Interviewer: A phenylalanine on one helix of this flavin reductase is met by both helices of our minibinder. Here are the sequences.

Target: MAEFKNAEEMLKNYTTHGCFVVAGERPNVMTASWGFFGEMWGKKVVVVPVRDSRFTKGIIDEKQEFTLCVPFGDKYKKELLYCGTKSGRDCDKVKDLSLKITPAKKVNTYVIDGCGAYYECKVLQVMNFSGQEISPFVKKAYGEKPDYHNFYFAEIVEEY

Starting binder: SWRDRILDFYFAQGKLIKNKKDADEAMVMALMLFASLKKLGAKRYNLKIPLGDQPLVKLPLSAKMTDEEAEAGLRKVKDDYLAQ

This is the structural model for those sequences.
Amino acid sequence: MAEFKNAEEMLKNYTTHGCFVVAGERPNVMTASWGFFGEMWGKKVVVVPVRDSRFTKGIIDEKQEFTLCVPFGDKYKKELLYCGTKSGRDCDKVKDLSLKITPAKKVNTYVIDGCGAYYECKVLQVMNFSGQEISPFVKKAYGEKPDYHNFYFAEIVEEY
Amino acid sequence: SWRDRILDFYFAQGKLIKNKKDADEAMVMALMLFASLKKLGAKRYNLKIPLGDQPLVKLPLSAKMTDEEAEAGLRKVKDDYLAQ
Repeated sequence: MAEFKNAEEMLKNYTTHGCFVVAGERPNVMTASWGFFGEMWGKKVVVVPVRDSRFTKGIIDEKQEFTLCVPFGDKYKKELLYCGTKSGRDCDKVKDLSLKITPAKKVNTYVIDGCGAYYECKVLQVMNFSGQEISPFVKKAYGEKPDYHNFYFAEIVEEY
Repeated sequence: SWRDRILDFYFAQGKLIKNKKDADEAMVMALMLFASLKKLGAKRYNLKIPLGDQPLVKLPLSAKMTDEEAEAGLRKVKDDYLAQ
């Protein structure tokens, strides 16, 4: 595994409950269920799938930056559920949940205080799947009016 | 060049893979990452996934595979895991 701070504990926690994706000036918060951590282009990279329909997609497309905030243990279990089921289009999740936030160090957004691992990310490449040749298994899973995930390949520019 | 280097990617998902639905979702994500890496021209890589509380499992994917070969290989990993 690439040398990520607390990599074993981070992967364990992300795998059991996901993490917060934070983007923009308000900021907006969503929960990511999937992620991929590795090395590409000589850089530490995360790949974050984000559905076409998520409010967060438009913000990341504009700002090209986001943070990942990984709670450890049972921290923020209800908040992760809330941020995974509510749209930032319809509510302000930071306000609704009284989340404490701190300005990020290297990107122009925030982190959510109290998480166990933080990754500040700058988008390098976005992979879109609409209109692309992809496995029939994938096409079937998304159905006739697919809400495809877009894959955001991002450099990790700060981690703590 | 980075295209000739082995790239390790570690899957993180927001729940343990416990049933067919979870395993199908993981397979979808693996196939989409595979397609992305192919389009980006990655020649050598390793994709590794935690299955339940087991050690990381290397997925049987390589840059030379067709989509059909990748799907078949992943289906075998999925079916073997679910049969345990």

How do they fit together?

Designer: All structures and outcomes here are computed, not measured. That phenylalanine is target F137. The binder's first helix runs from it across a hydrophobic sheet bearing target F36, F151 and F153, while its first strand pairs with target G35 and F37.

Interviewer: Take the binder with A to E at position 12 and L to V at position 37.

Designer: It is predicted to be strongly deleterious. A12 sits against target Y14 and F37, and L37 against target M40. The mutant has no reliable pose, though glutamate may crowd the strand pairing.

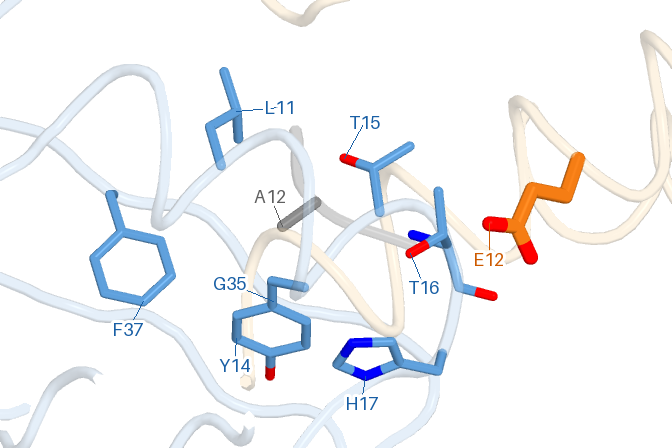
A to E at position 12, overlaid on the parent's pose near target Y14 and F37, with the old side chain gray, the new orange and target residues blue. Here and below, any dashes link polar atoms that lie close in one sampled model; the text counts only contacts that most of the models share.

Interviewer: And A to W at position 12, L to K at 33 and E to R at 71?

Designer: Also predicted to be strongly deleterious, with no dependable placement. Tryptophan may not fit alanine's space, lysine brings charge where L33 meets the target's phenylalanines, and E71's hydrogen bond to target S135 is at risk.

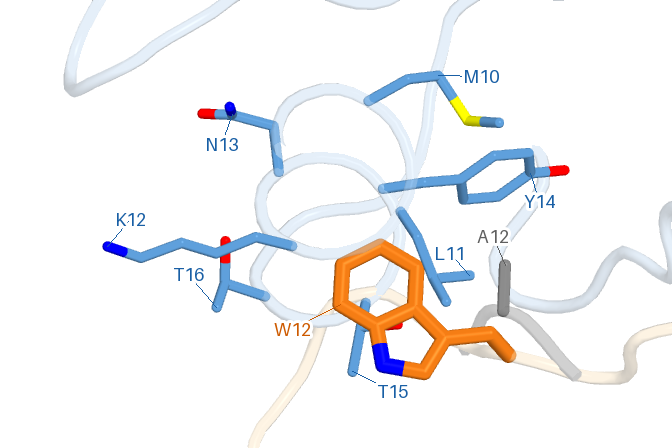
A to W at position 12, overlaid on the parent's pose near target L11, Y14 and T15.

Interviewer: What about L to V at position 40 with E to D at 71?

Designer: That pair is predicted to be highly deleterious. L40 nestles among target M40, W41, Q125, M127 and F153. Both replacements are shorter and might fall out of reach, but no trustworthy pose confirms it.

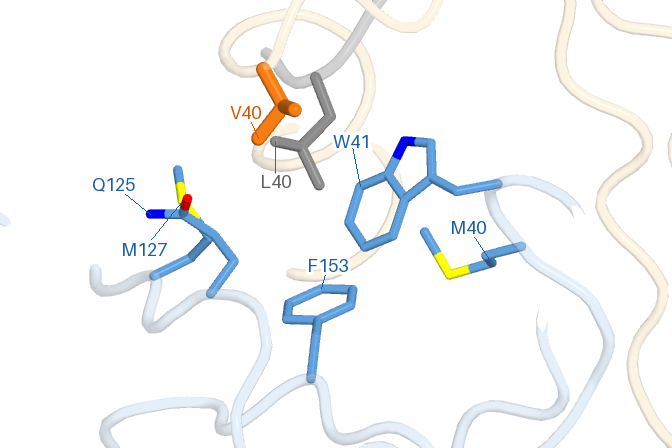
L to V at position 40, with target M40, W41, M127 and F153.

Interviewer: Suppose E to D at position 71 accompanies K to I at 39.

Designer: Again, it is predicted to be strongly deleterious. The parent's K39 and E71 hydrogen-bond to target Q132 and S135 respectively. Isoleucine's side chain cannot do that, although the mutant's arrangement is uncertain.

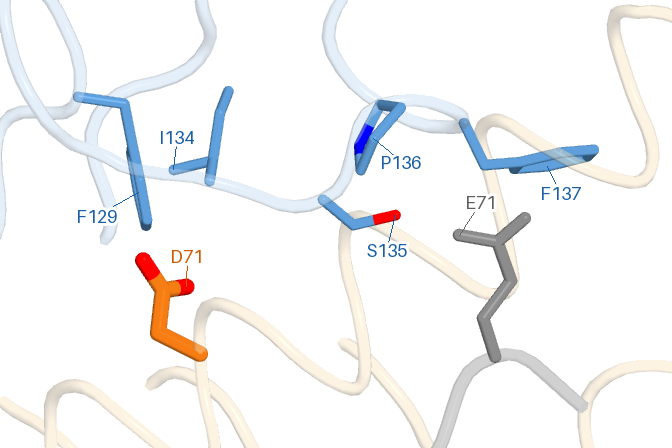
E to D at position 71, overlaid on the parent's pose near target S135 and F137.

Interviewer: How about M to R at position 32, A to L at 35 and L to W at 37?

Designer: Together they are predicted to be severely deleterious, leaving no credible complex. M32 lies among target F129, V138, Y142 and F151, and A35 grazes F129. Added charge and bulk plausibly keep the helix from seating.

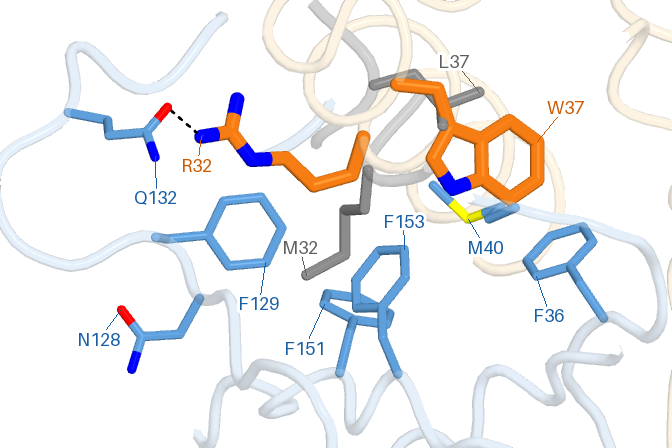
M to R at position 32 and L to W at 37, with target M40, F129 and F151.

Interviewer: L to K at position 16 and L to Y at 33?

Designer: This mutant is predicted to be strongly deleterious. Y33 keeps target F36 and reaches V47, but gives up F151 and F153, suggesting a poor fit for the larger ring. Position 16 loses its faint touch on target T15, and binder K39 its hydrogen bond.

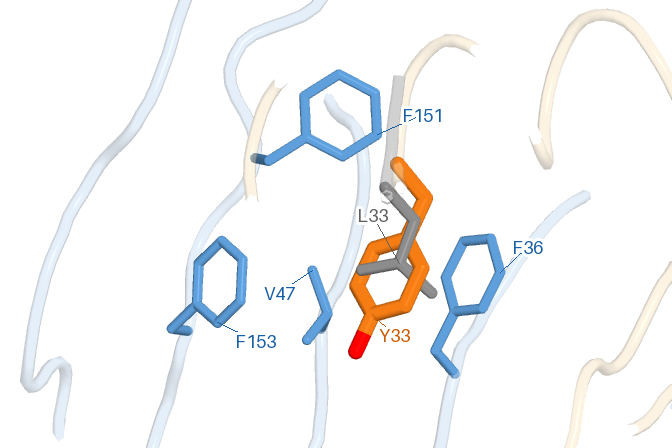
L to Y at position 33, with target F36, V47, F151 and F153.

Interviewer: What follows from D to E at position 24 and S to D at 36?

Designer: The predicted effect is highly deleterious, and the pose is unresolved. D24 borders target F137, while S36 faces target M127 and F153, where burying a carboxylate would probably be costly.

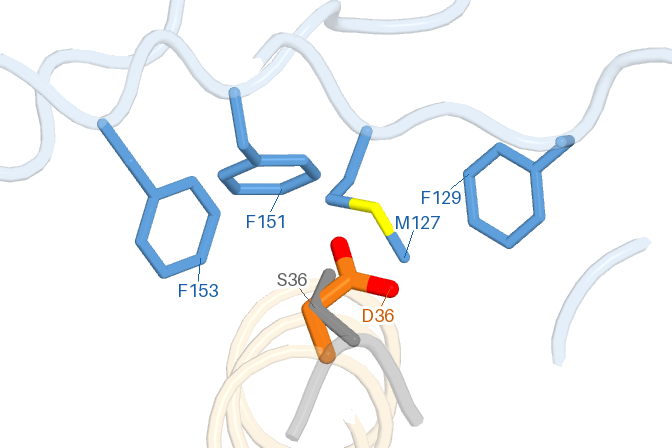
S to D at position 36, with target M127, F129 and F153.

Interviewer: Consider Q to L at position 13 with L to Q at 33.

Designer: That is predicted to be strongly deleterious. Q13 lies against target T15 and W34. Glutamine seems ill suited to L33's aromatic surroundings, but without a reliable structure that remains an inference.

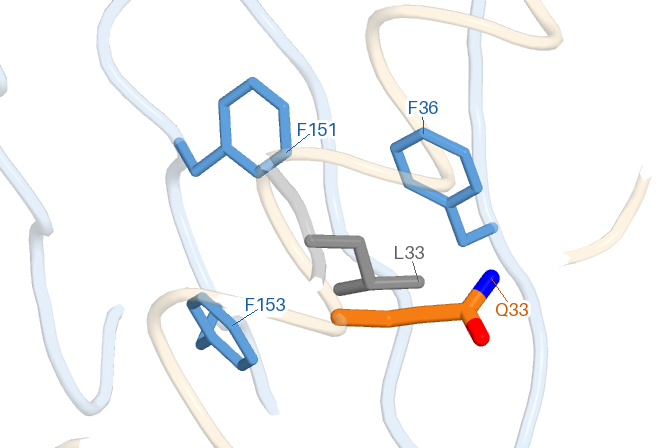
L to Q at position 33, overlaid on the parent's pose near target F36, F151 and F153.

Interviewer: And D to R at position 8, V to W at 28 and K to N at 39?

Designer: The combination is predicted to be severely deleterious, with no convincing pose. D8 only skims the target strand, but V28 fits against target F137, V138 and Y142, where tryptophan may be too large. Asparagine might also fall short of target Q132.

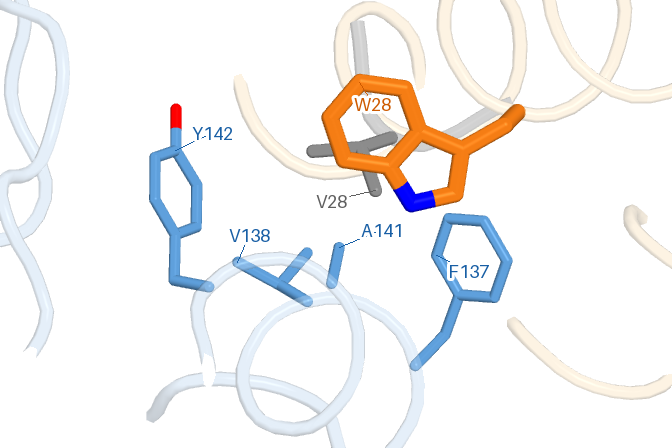
V to W at position 28, with target F137, V138, A141 and Y142.

Interviewer: What about L to R at position 7 and F to H at 9?

Designer: They are predicted to be deleterious, though less so than the preceding mutants. Position 7 trades target M40 for E39. F9 spans target F36 through G38, M40, V45 and V47, whereas the more polar histidine retains only M40. The backbone bonds to target G35 and F37 vanish too, so F9 may anchor the strand.

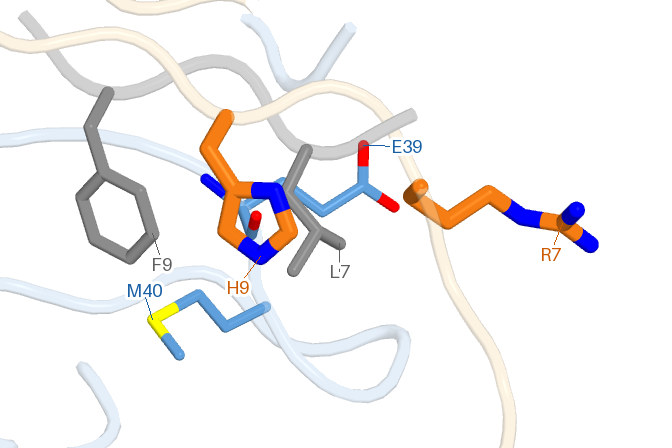
F to H at position 9 and L to R at 7, with the parent overlaid on the new pose near target E39 and M40.

Interviewer: M to F at position 29 with L to I at 37?

Designer: The prediction is strongly deleterious, without a settled pose. M29 threads among target W34, F36, P49, H149 and F151, which a rigid ring may not manage. Isoleucine could also disturb the contact with target M40.

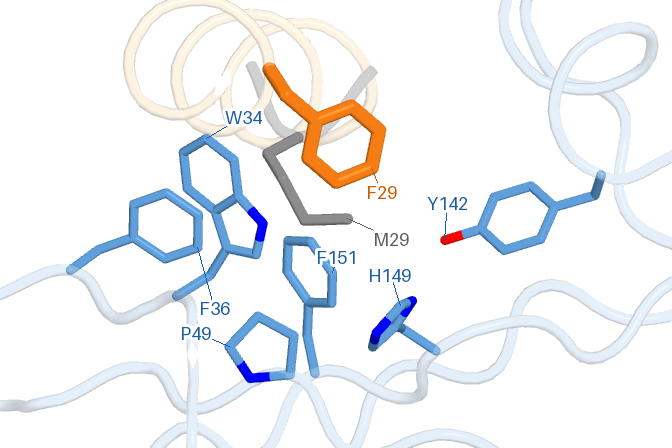
M to F at position 29, overlaid on the parent's pose near target W34, P49 and H149.

Interviewer: And K to H at position 15, M to K at 29 and L to I at 33?

Designer: These are predicted to be highly deleterious. H15 preserves the backbone bond to target T15, and I33 exchanges target F151 for V47. K29 holds only target W34, suggesting that methionine's pocket disfavors charge.

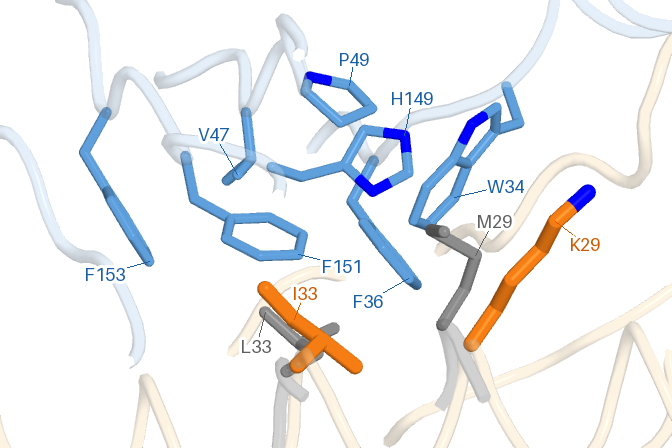
M to K at position 29 and L to I at 33, with target W34, F36, V47 and F151.

Interviewer: What about D to N at position 8 and M to Q at 32?

Designer: This pair is predicted to be beneficial, and the mutant becomes the parent. N8 still only skims the target. Q32 keeps methionine's neighbors and adds a hydrogen bond to target Y142, while binder D67 gains target S135. An uncharged amide of similar length plausibly suits that tyrosine, though neither change is isolated.

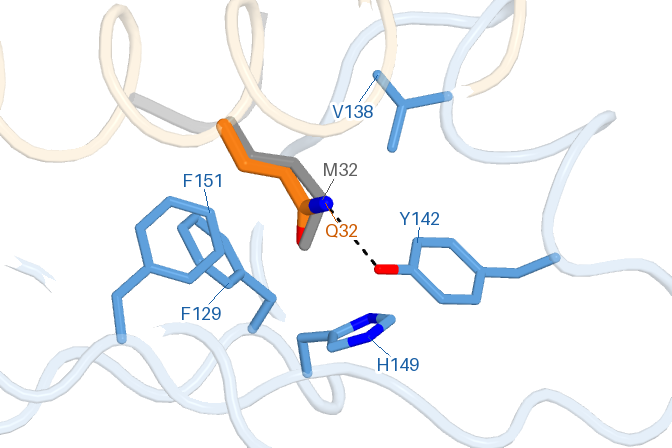
M to Q at position 32, with target F129, V138, Y142 and F151.

Interviewer: From there, Q to M at position 32 with L to F at 61?

Designer: It is predicted to be strongly deleterious. Methionine adds target H149 but forfeits the bond to Y142. That supports a role for the bond, although position 61, which has no stable target contact either way, could affect the binder's fold.

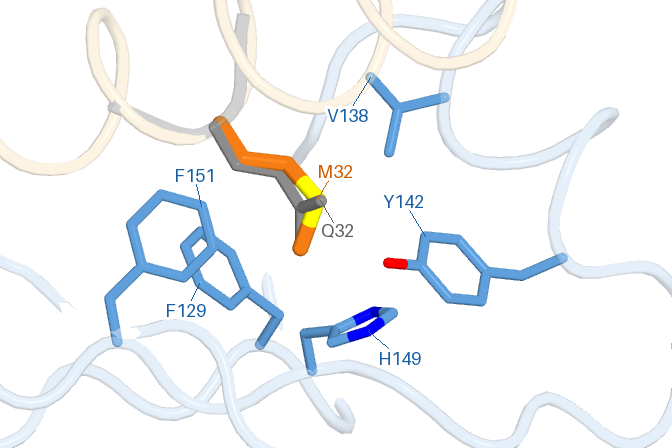
Q to M at position 32, with target Y142, H149 and F151.

Interviewer: How about G to S at position 14, Q to K at 32 and R to H at 75?

Designer: That mutant is predicted to be severely deleterious and cannot be placed reliably. G14's backbone bond to target S33 may require glycine's flexibility, and lysine brings charge to Q32's largely hydrophobic site. R75 only brushes target F137.

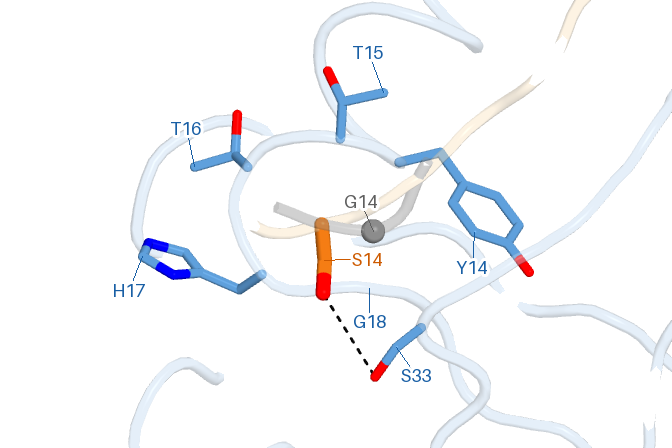
G to S at position 14, with target T15, H17 and S33.

Interviewer: And D to N at position 24 with K to Y at both 48 and 78?

Designer: The set is predicted to be beneficial and is carried forward. N24 still meets target F137, perhaps more comfortably without a charge, and neither tyrosine steadily touches the target. Binder V28 gains target A141 and A35 gains target F129, while F9 loses target F36. These contacts don't clearly explain the improvement.

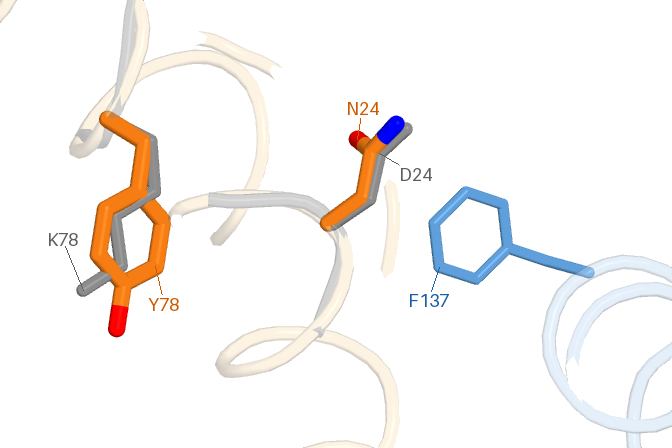
D to N at position 24 and K to Y at 78, with target F137.

Interviewer: Which design is best overall?

Designer: That one, carrying N8, N24, Q32, Y48 and Y78. It is predicted to be far better than the start, with a confidently modelled interface.

Final binder: SWRDRILNFYFAQGKLIKNKKDANEAMVMALQLFASLKKLGAKRYNLYIPLGDQPLVKLPLSAKMTDEEAEAGLRKVYDDYLAQ

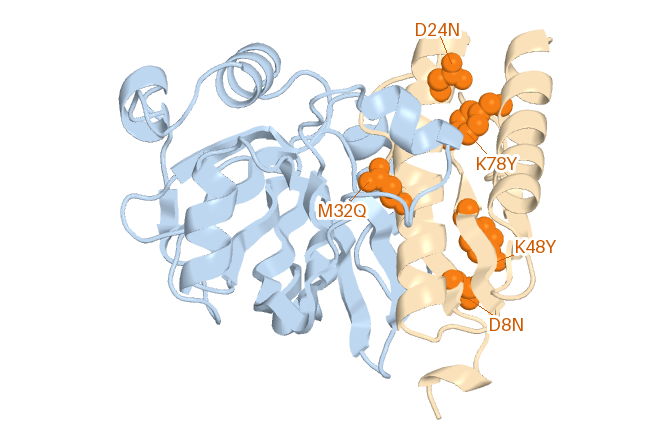
The final complex, with the target pale blue, the binder pale orange and side chains differing from the start as orange spheres.

Interviewer: So what does this target want from a binder?

Designer: The predictions favor a paired strand beside a closely fitted, mostly hydrophobic helix. Because the changes come in groups, each position's preference is an inference. Along the binder's strand and following loop, the favored residues are aromatic F9, small A12 and flexible G14. On the helix, they are compact V28 beside target F137, pliable M29 near target W34, leucines at 33, 37 and 40, and small, uncharged S36.

Polar groups are favored where they find a partner, as Q32 does in target Y142, and the best design retains long K39 and E71 at the rim. The predictions argue against charge at binder positions 12, 29, 32, 33 and 36, against large rings at 12, 28, 29, 33 and 37, and against assuming that valine or isoleucine can stand in for those leucines.